A binder for the bacterial ribosome maturation factor RimM faced a mixed surface at this site: aliphatic and methionine side chains on strands, a loop carrying tryptophan and proline, and charged groups around them. It had to cover the greasy parts without stranding polar groups away from water.

Target sequence: MVHAIAKITNTSGLKGEVKLRPLSRYSIDYIMTKDLHIGLIKNNLSSLKLESKVGDGKKMKFKFRGIDSHKEAKNIVGKIIYIDSEKDDNINFIGENVIGFSVETESGKKAGILKDIMWLPANDVYILLKDGKELLIPVLDEFIISLNMDNKKLIIADVDGLLDI

Starting minibinder, 81 residues: RRIPRDRRVKVNLNDALEIIEYVLRIPSEEDRREVRDAAREVSRRAMREGRPVSKVVRVRDGDGDFVTFELHADPEPRRRR

Here is the predicted structure of the unmutated complex.
Amino acid sequence: MVHAIAKITNTSGLKGEVKLRPLSRYSIDYIMTKDLHIGLIKNNLSSLKLESKVGDGKKMKFKFRGIDSHKEAKNIVGKIIYIDSEKDDNINFIGENVIGFSVETESGKKAGILKDIMWLPANDVYILLKDGKELLIPVLDEFIISLNMDNKKLIIADVDGLLDI
Amino acid sequence: RRIPRDRRVKVNLNDALEIIEYVLRIPSEEDRREVRDAAREVSRRAMREGRPVSKVVRVRDGDGDFVTFELHADPEPRRRR
Repeated sequence: MVHAIAKITNTSGLKGEVKLRPLSRYSIDYIMTKDLHIGLIKNNLSSLKLESKVGDGKKMKFKFRGIDSHKEAKNIVGKIIYIDSEKDDNINFIGENVIGFSVETESGKKAGILKDIMWLPANDVYILLKDGKELLIPVLDEFIISLNMDNKKLIIADVDGLLDI
Repeated sequence: RRIPRDRRVKVNLNDALEIIEYVLRIPSEEDRREVRDAAREVSRRAMREGRPVSKVVRVRDGDGDFVTFELHADPEPRRRR
């Protein structure tokens, strides 16, 4: 089974390097260690191989085999990197795909939008923006009621104190 | 006149509820953001590098005292949803 782990976001320089956005908390480690596939959709993937990675954090740039010029790099912008996952891989939460979702409680109270995700070692935290204030919701079964990708909607539990900030 | 106290709190980022509880009690939005950003950095480095990482962040609490957070993350290979 293949899982999306990163999206190519920009070219970088003239020699084929690119920037990417992780979609999984282990994406960088997987890019460095796993066999990669790339494509616009899951059903039409090509093999991809990392040559080098330079920099750290936001400055990280990736060079892939066969992508040696700005033009070639530009042709892969917008494509998704996939891996063949094993059952014991630490893949969870695809962060980019849920940013911007509307958030409501199970009783229908509006809780803002999903602004960002804080990736922690065991559980992530969703950061919501409501009326200029940030709300922090732990990604645990007792707080996350449903996540609807088609409607772009997150339903959270009605929890005293979480919505009053 | 009053000398602000400074207390030290060790925060285990392997338990998301710990950081949320402490962040909710920080009155300054800028300080809350600083603590969250530090927690994100420590956690990402621990997971990426495969080793424990710690960072210290000092902020004011709601009583005007200082709180020094020692943010700690341990890379756990086993996670679940």

All structures and binding effects were computed with a model, not measured. In each round, a script applied mutations to the running best, initially the starting design.

## Round 1: I20Y+A73L

Binder Ile20, in helix 1, lay against target Val125, Leu136 and Pro138, while Ala73, in binder strand 3, grazed target Pro121. The prediction made I20Y+A73L a loser for binding. The variant could not be placed confidently, but tyrosine may have been too bulky for that hydrophobic patch.

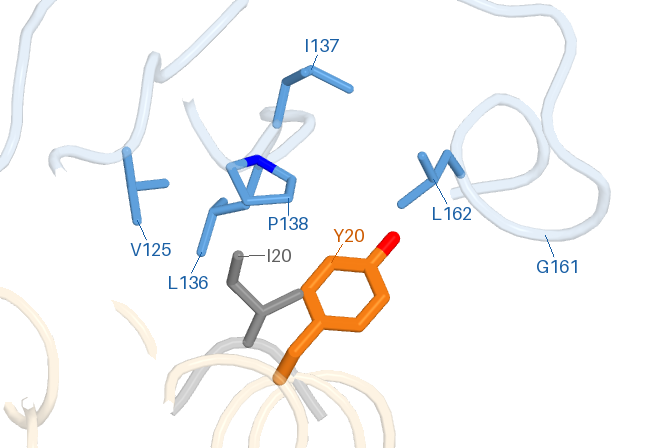
I20Y overlaid on the earlier pose near target Val125, Leu136 and Pro138, with the old side chain gray, the new one orange and target residues blue. These views use one predicted model apiece and draw its polar contacts as dashes; a bond that most other predictions lack is treated as absent in the text.

## Round 2: L13F+S43T

The binder's loop residue Leu13 brushed target Leu120 and Pro121, and its Ser43, in helix 2, rested on the same pair. The binding outlook for L13F+S43T was likely negative. No reliable pose emerged; either enlargement might have crowded the target loop.

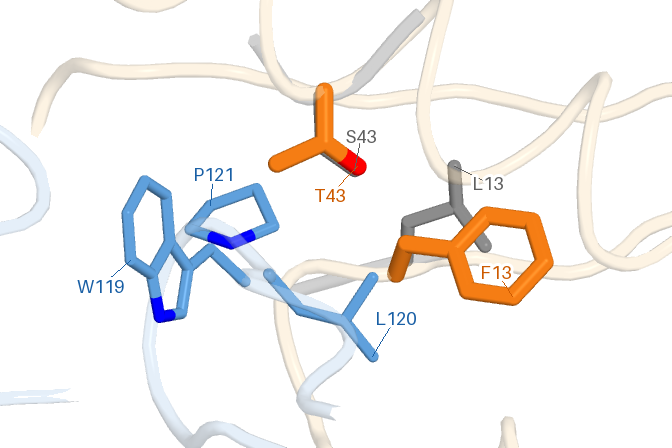
L13F+S43T overlaid on the earlier pose, beside target Trp119, Leu120 and Pro121.

## Round 3: N14L+R80K

In the binder's loops, Asn14 sat against target Pro121 and Arg80 just reached target Asn123. Relative to the running best, N14L+R80K was predicted to bind worse. Its contacts were uncertain. Asparagine often supports loop shapes that leucine cannot, which may have mattered.

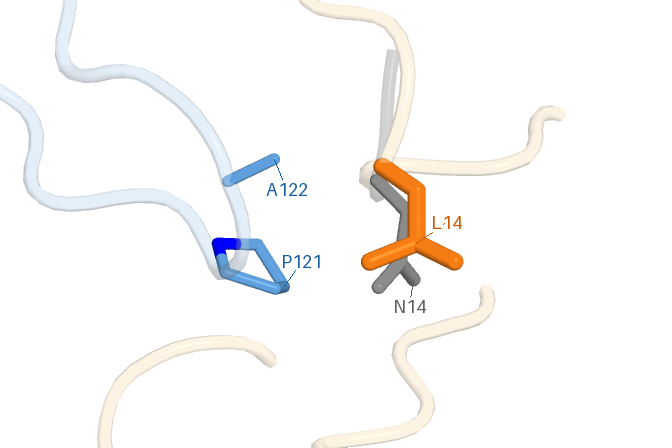
N14L overlaid on the earlier pose, beside target Pro121 and Ala122.

## Round 4: L17W+R81Y

Binder Leu17, in helix 1, leaned on target Pro138, and the binder's terminal Arg81 skimmed target Asp141. Set against the running best, L17W+R81Y was modelled as the weaker binder. With no dependable pose, poor accommodation of the large indole remained a guess.

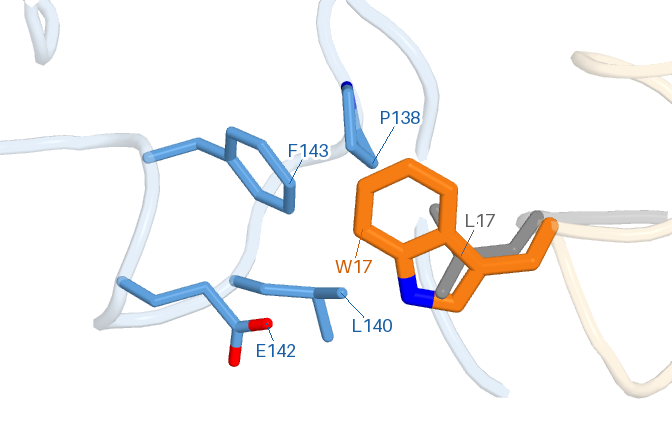
L17W overlaid on the earlier pose, near target Pro138, Leu140 and Phe143.

## Round 5: L13I+R40Q

Binder Leu13 lightly touched target Leu120 and Pro121, while Arg40, in binder helix 2, formed a salt bridge with target Asp116. The computed verdict on L13I+R40Q was roughly neutral for binding, and it was not kept. The pose was uncertain, but the result suggested that the bridge was dispensable.

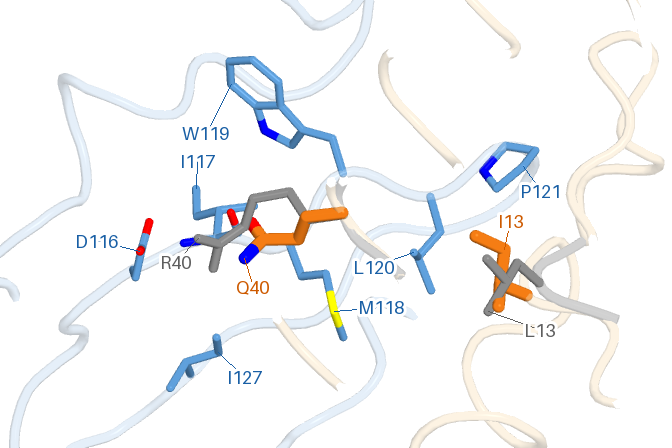
L13I+R40Q overlaid on the earlier pose, near target Asp116, Met118, Leu120 and Pro121.

## Round 6: L17Q+E76W

Binder Leu17 covered target Pro138, whereas the binder's loop residue Glu76 had no consistent partner. Compared with the running best, L17Q+E76W was judged worse in predicted binding. New contacts could not be assigned, though polar glutamine plausibly made a poorer cover for the proline ring.

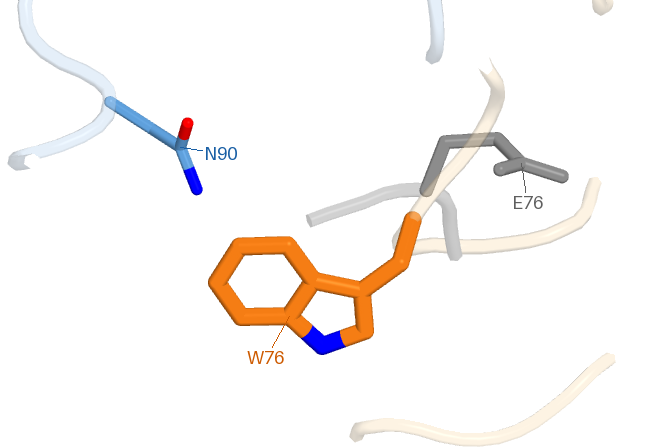
E76W overlaid on the earlier pose, near target Asn90.

## Round 7: N14I+E76V

Two polar binder loop residues became hydrophobic: Asn14, which met target Pro121, and Glu76, which lacked a lasting contact. N14I+E76V came out a predicted loser for binding. It had no trustworthy pose. Together with round 3, this hinted that position 14 disfavored aliphatic side chains, although neither mutation was tested alone.

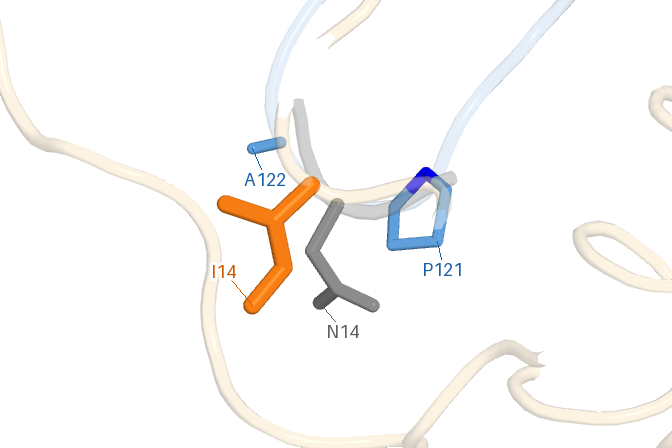
N14I overlaid on the earlier pose, beside target Pro121 and Ala122.

## Round 8: L24Y+R81I

Binder Leu24, in helix 1, contacted target Ile165, and binder Arg81 grazed target Asp141. For L24Y+R81I, the modelled binding outlook was negative. The variant's placement was unclear; a rigid aromatic ring may have fitted poorly at position 24.

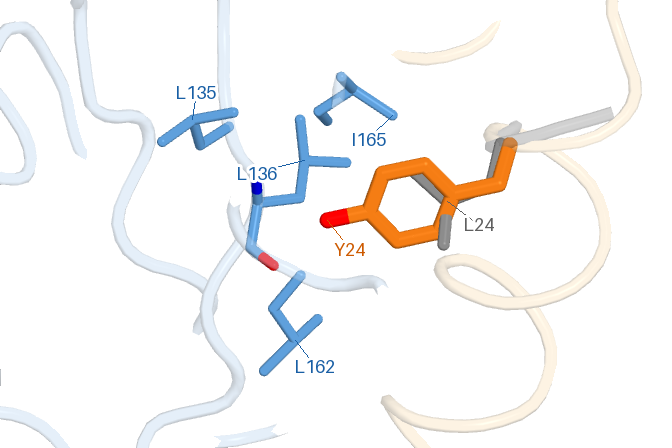
L24Y overlaid on the earlier pose, among target Leu135, Leu136, Leu162 and Ile165.

## Round 9: I20V+L24Q

In binder helix 1, Ile20 sat on target Val125, Leu136 and Pro138, and Leu24 on target Ile165. Relative to the running best, still the starting design, I20V+L24Q was predicted to bind far better, and both mutations were carried forward.

Val20 kept all three partners with one less carbon. Gln24 still met Ile165 and added hydrogen bonds to the backbone of target Leu136 and Leu162, while binder Arg40 gained one to the backbone of target Ile117. Relieved crowding, an amide satisfying exposed backbone groups, or both could have explained the gain.

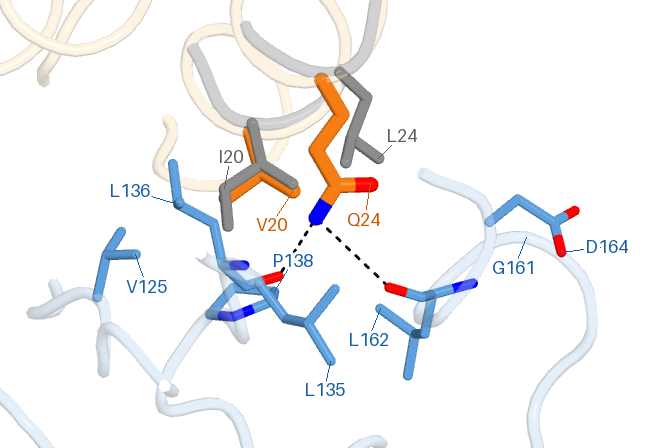
I20V+L24Q with the old binder overlaid on the new pose, near target Val125, Leu136, Pro138 and Leu162.

## Round 10: S43L+R80W

Binder Ser43 nestled against target Leu120 and Pro121, while binder Arg80 now had no persistent contact. Against the new running best, S43L+R80W was expected to bind far more weakly. No convincing pose was found, and leucine may have overfilled the space that serine occupied.

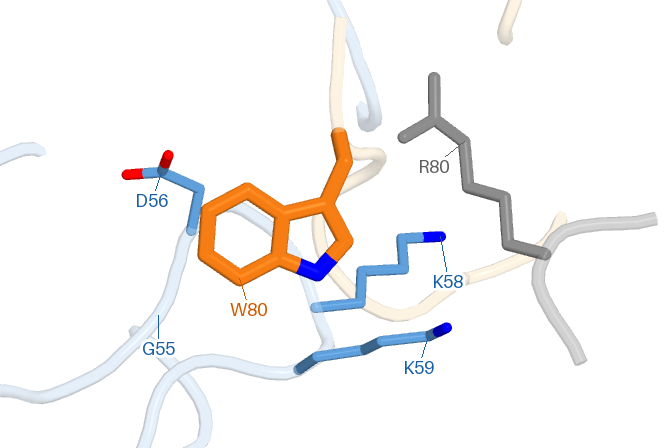
R80W overlaid on the earlier pose, near target Asp56, Lys58 and Lys59.

## Round 11: A16L+R48P

Ala16, in binder helix 1, touched target Asn123, and Arg48, in binder helix 2, just reached target Arg21. The computed verdict on A16L+R48P was destabilizing for binding.

The pose shifted. Leu16 contacted target Asn123, Pro138 and Leu140, and Pro48 brushed target Tyr26, Ile28 and Met60. Binder Glu29 and Arg32 gained salt bridges to target Lys115 and Glu134, respectively, but binder Arg36 approached the like-charged Lys115. Binder Leu17 lost target Phe143, and binder Val20 lost Pro138. Leucine may have displaced its neighbors, or proline may have distorted helix 2.

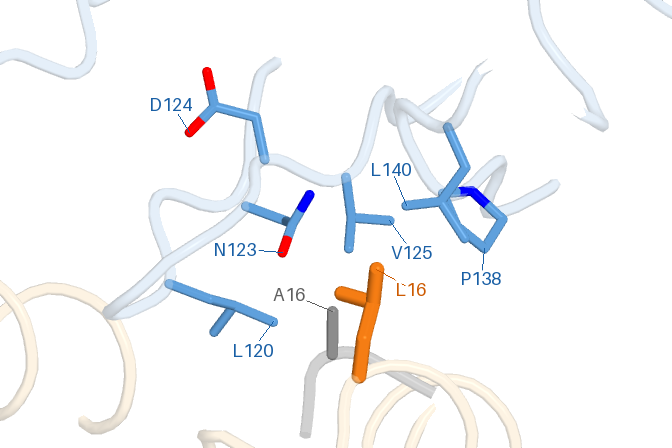
A16L with the old binder overlaid on the new pose, near target Asn123, Pro138 and Leu140.

## Round 12: R40M+R80Q

Binder Arg40 paired with target Asp116, hydrogen-bonded to the target's Ile117 backbone and lay on its Met118; binder Arg80 had no regular partner. Assessed against the running best, R40M+R80Q was judged about equivalent in predicted binding and was not kept. In a shifted pose, Met40 retained Met118 and Gln80 grazed target Asn90. Arginine's polar contacts again appeared expendable.

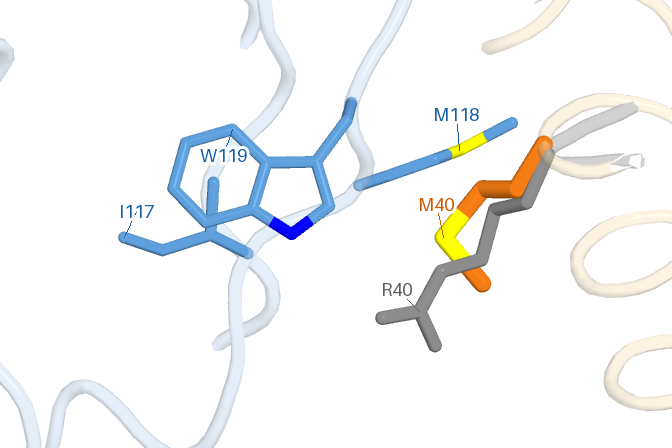
R40M with the old binder overlaid on the new pose, beside target Ile117, Met118 and Trp119.

## Round 13: L13F+S43L

Binder Leu13 and Ser43 both faced target Leu120 and Pro121, the leucine only loosely. The prediction made L13F+S43L a heavy loser for binding. Its pose was unresolved. Both variants carrying S43L fell far, whereas L13F+S43T had fallen less on an earlier background, pointing to bulk at position 43 as the likely problem.

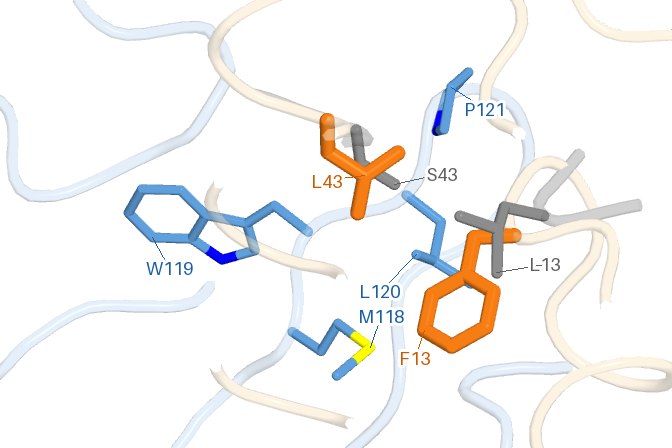
L13F+S43L beside target Met118, Trp119, Leu120 and Pro121.

## Round 14: I19V+R48D

Binder Ile19, in helix 1, rested on target Met118, and binder Arg48 skimmed target Arg21. The predicted binding outlook for I19V+R48D was positive, and it became the running best. Val19 met target Leu120 instead, while Asp48 lightly touched target Pro22 and Gly57. These contacts did not clearly explain the gain, though reversing a positive charge near Arg21 may have helped.

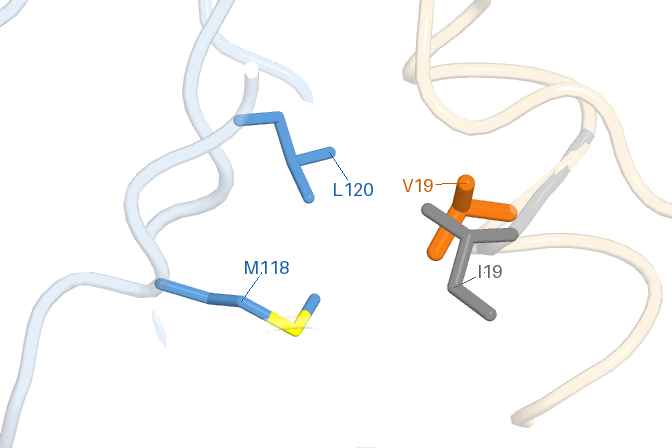
I19V with the old binder overlaid on the new pose, beside target Met118 and Leu120.

## Round 15: V20A+R40E

Binder Val20 lay on target Val125, Leu136 and Pro138, and binder Arg40 formed its salt bridge with target Asp116. Relative to the running best, V20A+R40E was predicted to bind better and was kept.

Ala20 held the same three partners. Glu40 lay against target Met118 and Trp119 and hydrogen-bonded to the latter's backbone. Binder Leu17 gained contact with target Pro138, binder Val19 reached Met118, and binder Gln24 bonded to the backbone of target Glu134. Alanine may have let helix 1 settle closer, and glutamate may have supplied a well-placed acceptor; their contributions were not separated.

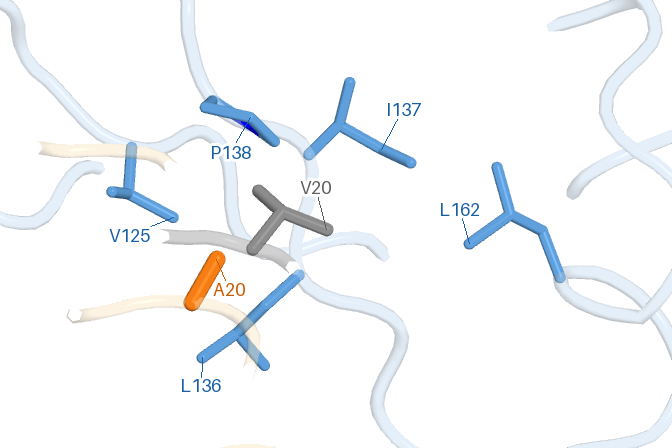
V20A beside target Val125, Leu136 and Pro138.

## The best design and its interface

The round 15 variant was the overall best, carrying I19V+I20A+L24Q+R40E+R48D, and was predicted to bind far better than the start.

Final sequence: RRIPRDRRVKVNLNDALEVAEYVQRIPSEEDRREVRDAAEEVSRRAMDEGRPVSKVVRVRDGDGDFVTFELHADPEPRRRR

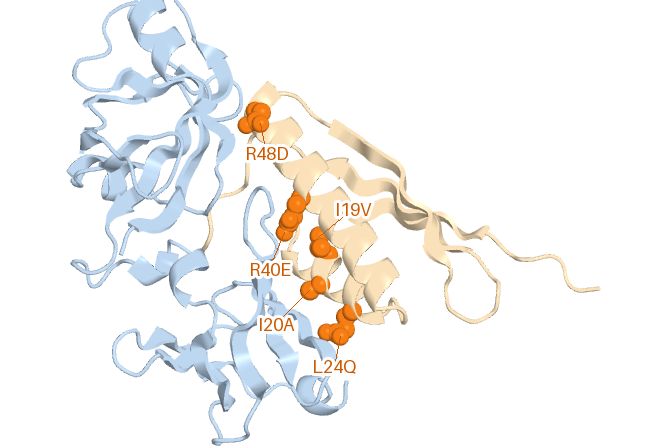
The final complex, with the target pale blue, the binder pale orange and side chains differing from the start as orange spheres.

In this confidently modelled interface, binder helix 1 carried much of the hydrophobic contact: Leu17 on target Pro138 and Phe143, Val19 on target Met118 and Leu120, Ala20 on target Val125, Leu136 and Pro138, and Val23 on target Leu136. Binder Gln24 and Glu40 bonded to target backbone, while binder Arg32, Arg36 and Asp48 formed salt bridges with target Glu134, Asp116 and Arg21, respectively.

Because mutations came in pairs, preferences at single positions remained inferences. The predictions favored a binder with compact hydrophobic side chains at 19 and 20, leucine at 17, backbone hydrogen-bond partners at 24 and 40, an acid at 48, and serine at 43. They argued against aromatics at 13, 17, 20 and 24, aliphatic replacements for Asn14, leucine at 16 combined with proline at 48, and above all added bulk at 43.